# Exploring a nanobody interface with a DUF2087 protein

The target is a DUF2087 domain-containing protein from Priestia: MYIDKYQISEEEIKKVLNIYFKEERLIQIPKKEKKRVIILLYISRKFQKNTYYTEKEVNEILKDVFEDFVMIRRYLIDYKFLNRNKEGTKYRVVNI

The starting binder is a nanobody, numbered sequentially along its chain: EVQLVESGGGLVQPGGSLTLSCAASGFKVSHYLVAWYRQAPGKKRELVAGIVTKRYKNYMDSVKGRFTISRDNAKNSVYLQMNSLRAEDTAVYYCARDSLLGRYGDEFLHWGQGTLVTVSS

The site is largely helical. Initially, the binder's CDR1 loop meets target L17 and Y42, CDR2 lies against I61 and D64, and CDR3 covers E10, I13 and R45. All structures and binding effects here are computed estimates, untested by experiment. Each mutant is compared with its parent, the best design so far.

## R to H at position 103

Does a shorter side chain matter in CDR3, where this arginine has no stable target contact? Predicted affinity holds level, and the parent stays. Histidine finds no lasting partner either.

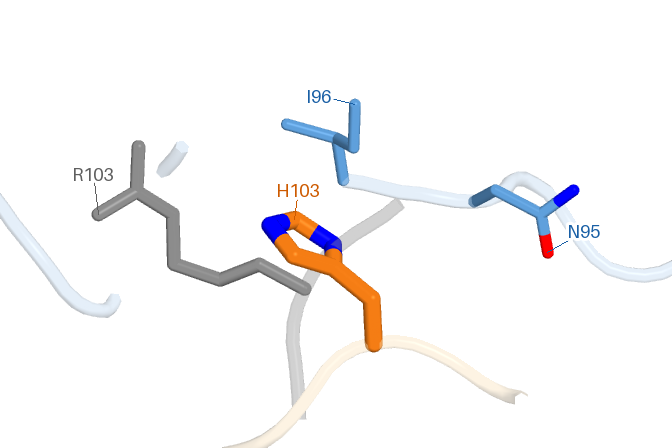
R to H at position 103, with the old side chain gray, the new orange, and target N95 and I96 blue. Only one of the repeated predictions is pictured each time, with dashes for its possible hydrogen bonds; a bond that most other predictions lack is treated as absent in the text.

## R to W at position 103

What about a large ring in place of that unengaged arginine? The predicted effect is neutral, so arginine remains. Tryptophan reaches target I3, L41, F81, V94 and I96, but these hydrophobic contacts bring no evident benefit.

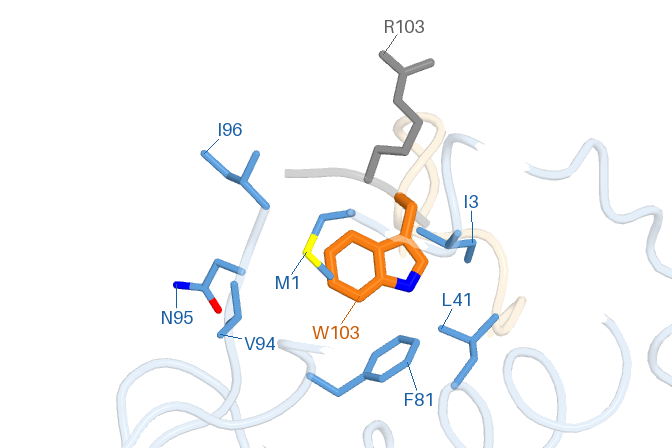
R to W at position 103, with target I3, L41, F81, V94 and I96.

## R to H at position 55

Can histidine replace a CDR2 arginine that forms a salt bridge with target D64? The mutant is predicted to bind better and becomes the parent. Histidine hydrogen-bonds to D64 through both backbone and side chain, suggesting that a compact polar group fits better here.

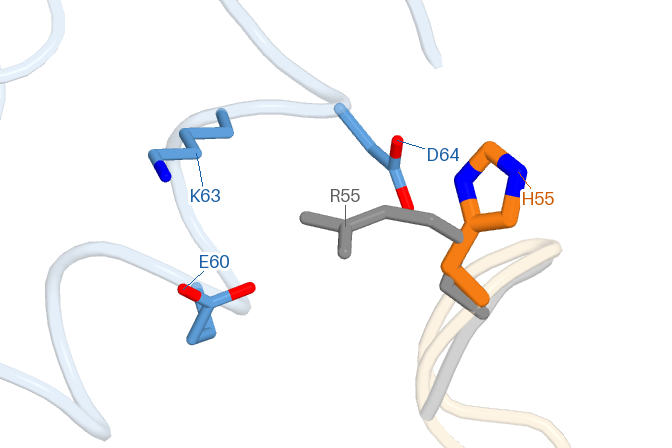
R to H at position 55, with target E60, K63 and D64.

## Y to L at position 56, G to E at position 102

Binder Y56 rests against target E60 and I61, while the glycine's backbone bonds to target R45. Can both change? Predicted affinity falls sharply, and the pair is dropped. No reliable binding arrangement emerges. Glutamate might strain a turn that needs glycine, but either replacement could be responsible.

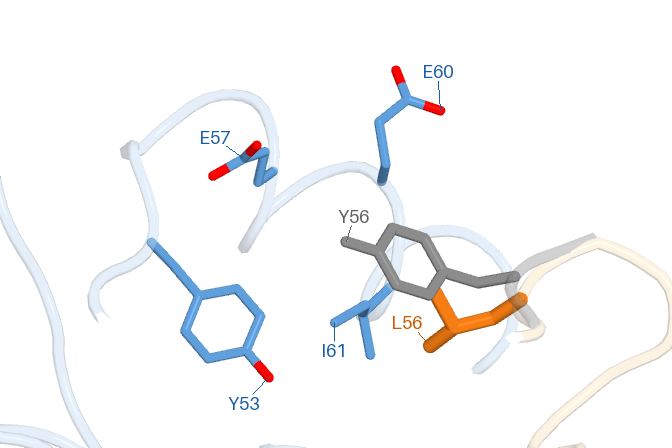
Y to L at position 56, overlaid on the parent's pose, with target E60 and I61.

## H to W at position 31, T to N at position 53, Y to N at position 56

The histidine contacts target L17, E23 and Y42, the threonine D64, and the tyrosine E60 and I61. What happens when all three go? The predicted effect is positive, giving a new parent.

The binder shifts. Its W31 lies against target K14, L17, N18 and Y42, its N53 meets target K46, and its N56 hydrogen-bonds to the target backbone at R45 and F47. Binder K54 also gains a salt bridge to target D64. The broad tryptophan ring may help, though the credit cannot be divided.

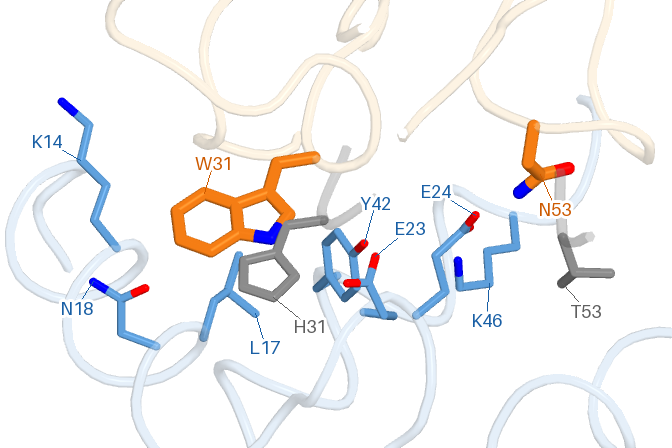
H to W at position 31 and T to N at position 53, with target K14, L17, N18, Y42 and K46.

## K to N at position 54, L to W at position 100

The lysine pairs with target D64, and the leucine touches E10 and I13. Does less charge and more bulk help? The mutant is predicted to bind worse and is set aside. Tryptophan reaches target I13, L17, L41, Y42 and R45, while asparagine holds nothing steadily. The lost salt bridge may outweigh the packing, or the ring may fit poorly.

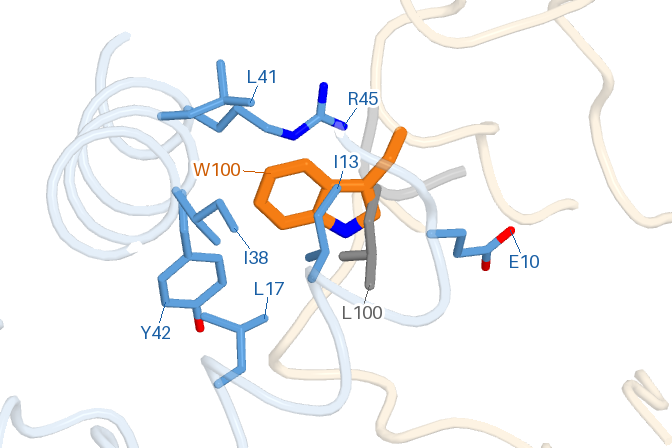
L to W at position 100, with target I13, L17, L41, Y42 and R45.

## W to F at position 31

Will a smaller ring serve where tryptophan covers target K14, L17, N18 and Y42? Predicted affinity falls, so tryptophan stays. Phenylalanine misses K14, and binder N56 loses its bond to target F47. Either loss could matter in this parent.

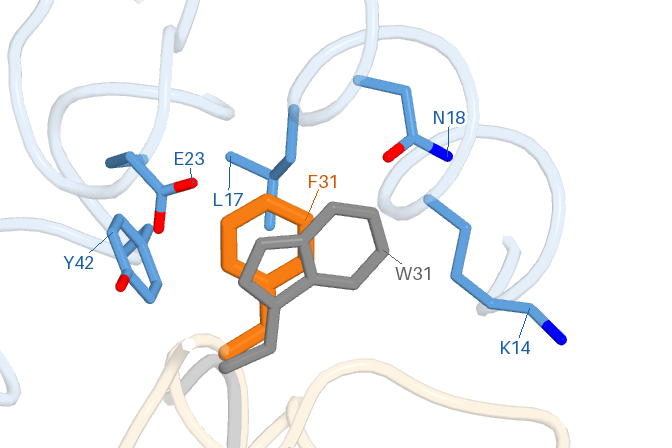
W to F at position 31, with target K14, L17, N18 and Y42.

## L to F at position 33

This CDR1 leucine only grazes target R45. Would something larger do more? The replacement is predicted to be harmless, but is not kept. Phenylalanine makes the same marginal contact, suggesting a peripheral position.

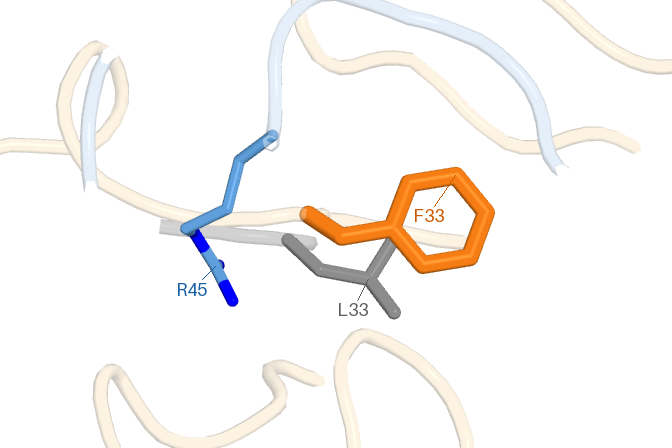
L to F at position 33, with target R45.

## V to Y at position 52

How does tyrosine compare with the CDR2 valine lying against target R45? Predicted binding is about the same, and valine remains. Tyrosine adds a hydrogen bond to R45, but binder R97 and D98 lose their salt bridges to target E10 and R45, perhaps cancelling the gain.

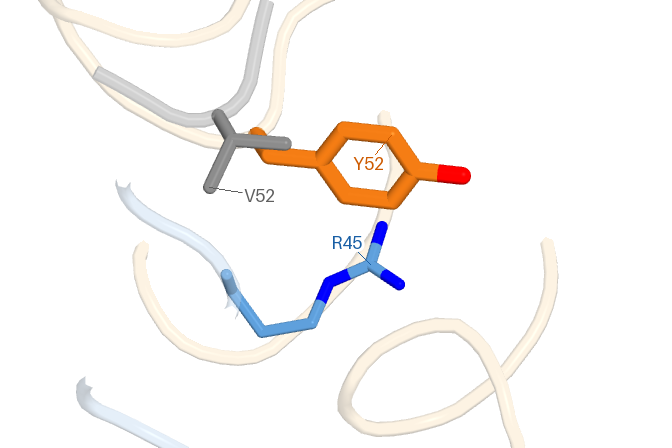
V to Y at position 52, with target R45.

## D to L at position 98, L to N at position 100, L to Y at position 101

The aspartate pairs with target R45, and both leucines touch E10 and I13. Can CDR3 take a different polarity pattern? The predicted effect is strongly negative, and the parent stands. Asparagine and tyrosine both hydrogen-bond to target R45, while the new leucine lacks a stable partner. Losing the salt bridge and the original packing together is a plausible cause.

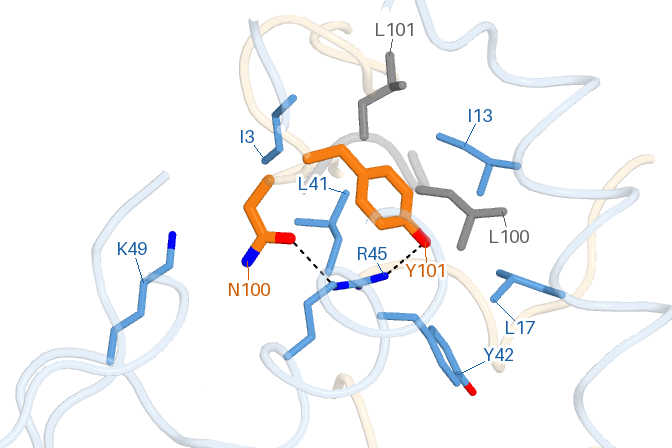
L to N at position 100 and L to Y at position 101, with target I13, L41 and R45.

## K to I at position 57, Y to P at position 104

The lysine's backbone bonds to target Q48, and the tyrosine leans on K49. What do two nonpolar replacements bring? Predicted affinity rises, and both are carried forward. Isoleucine keeps the backbone bond, while proline has no consistent contact here. The contacts do not explain the gain, though proline might stiffen CDR3.

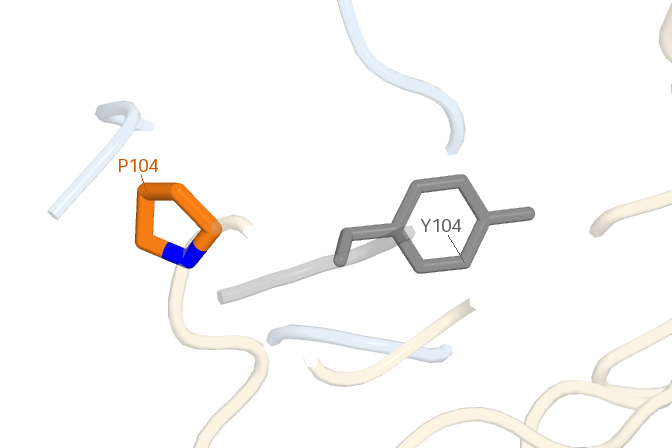
Y to P at position 104, with the old binder overlaid on the new pose and no target residue near enough to draw.

## S to R at position 30, Y to F at position 32, N to T at position 58

The serine contacts target E24 and Y42, while tyrosine and asparagine hydrogen-bond to E10 and Q48, respectively. Are these side chains needed? Predicted affinity hardly moves, and the parent is retained. Both of the latter bonds disappear, but the binder shifts, and new contacts, including its K28 with target N18, may compensate.

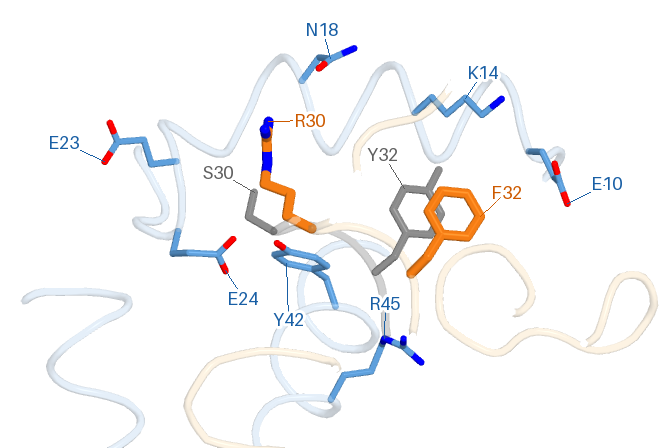
S to R at position 30 and Y to F at position 32, with target E10, E24, Y42 and R45.

## L to F at position 101

Would a ring suit the spot where leucine now touches target I8 and I13? The replacement is predicted to be harmful and is discarded. Phenylalanine reaches target I13, L17, L41, Y42 and R45, but binder Y32 and R97 release target E10. Those polar links may be worth more than the added packing.

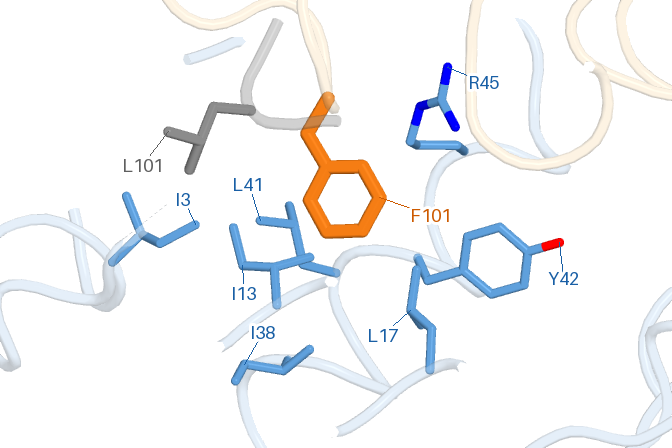
L to F at position 101, with target I13, L17, L41, Y42 and R45.

## S to I at position 99

This serine bonds to target R45 through its backbone, so is its side chain free to vary? With isoleucine the predicted effect is negative, and serine stays. The backbone bond vanishes, as do the links from binder Y32 and R97 to target E10. Branching may distort the loop.

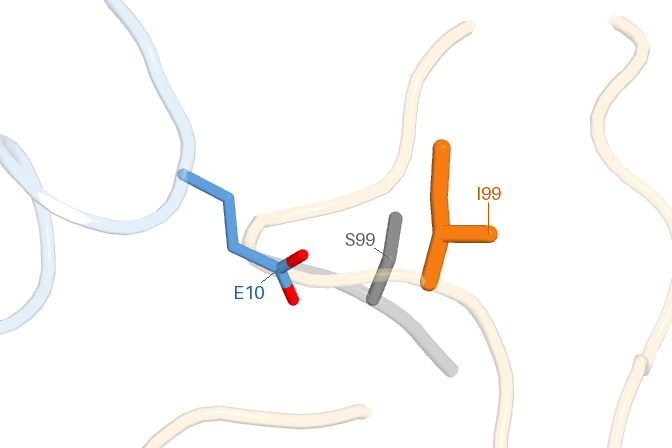
S to I at position 99, with target E10.

## N to Y at position 56

Asparagine bonds to the target backbone and lies along K46, F47 and Q48. What if the original tyrosine returns? This mutant is predicted to bind better and takes over as parent. Tyrosine covers the same three residues without those bonds, and binder S99 gains a hydrogen bond to target E10. Aromatic packing may suit this stretch better.

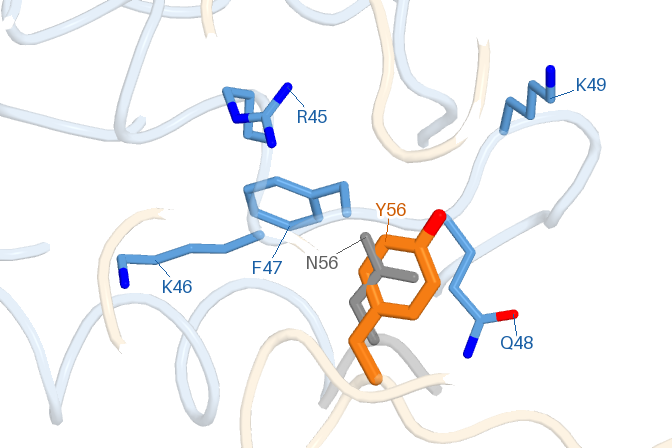
N to Y at position 56, with target K46, F47 and Q48.

## L to V at position 33, I to F at position 57

The leucine just brushes target R45, and the isoleucine Q48. Does size matter at these edges? Predicted affinity falls, and neither replacement is kept. Valine still skims R45, phenylalanine finds no steady partner, and binder R103 leaves target I96. These small differences leave the cause unclear.

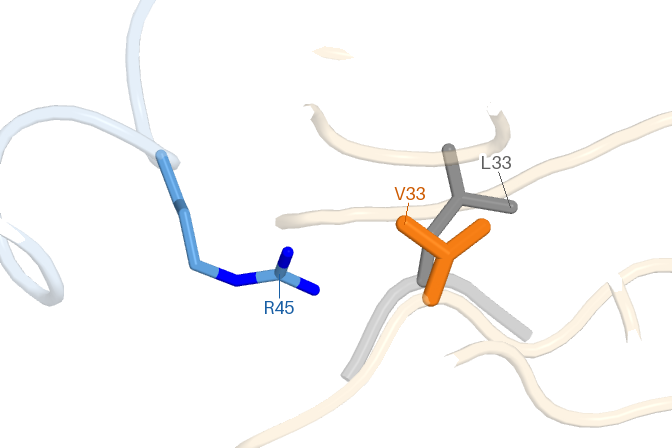
L to V at position 33, with target R45.

## W to F at position 31, in the current parent

Tryptophan still covers target K14, L17, N18 and Y42. How does phenylalanine fare now? It is predicted to be harmless, although tryptophan is retained. The smaller ring touches target L17, F21 and Y42. The new F21 contact may offset its losses, suggesting that the cost depends on the surrounding design.

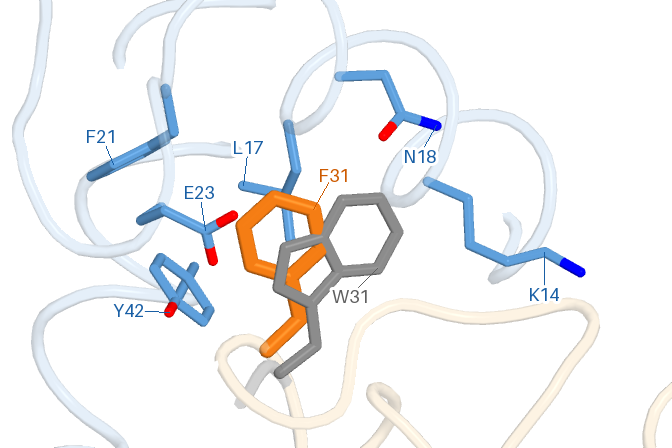
W to F at position 31, with target K14, L17, N18, F21 and Y42.

## What the predictions favor

The best design carries W31, N53, H55, I57 and P104, and is predicted to bind far better than the start: EVQLVESGGGLVQPGGSLTLSCAASGFKVSWYLVAWYRQAPGKKRELVAGIVNKHYINYMDSVKGRFTISRDNAKNSVYLQMNSLRAEDTAVYYCARDSLLGRPGDEFLHWGQGTLVTVSS

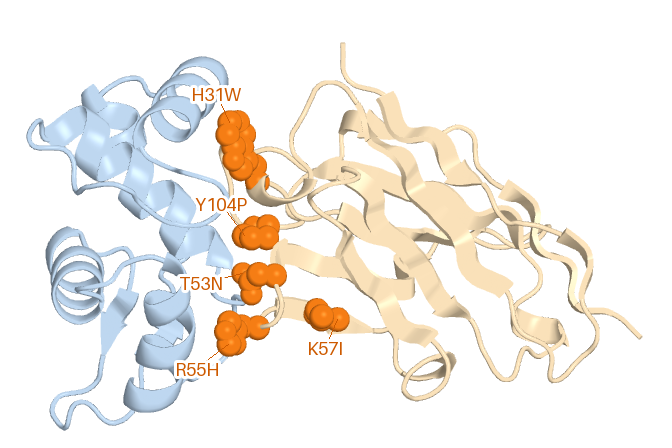
The final complex, with the target pale blue, the binder pale orange and side chains differing from the start as orange spheres.

In this confidently modeled interface, aromatic residues cover two patches. Binder position 31 lies against target L17 and Y42, with tryptophan the more dependable choice, and tyrosine at 56 runs along target K46 to Q48. Histidine is favored over arginine at 55, where it joins binder K54 in holding target D64.

In CDR3, the predictions favor keeping the charge pairs of binder R97 with target E10 and binder D98 with target R45, along with a small serine at 99 and leucines at 100 and 101. Glycine at 102 supplies a backbone bond, though it is never varied alone. Likewise, binder I57 and P104 are supported only as a pair.

The main thing to avoid is extra bulk at binder positions 99 to 101. Every mutant that adds it is predicted to bind worse, even when the new side chain touches more of the target.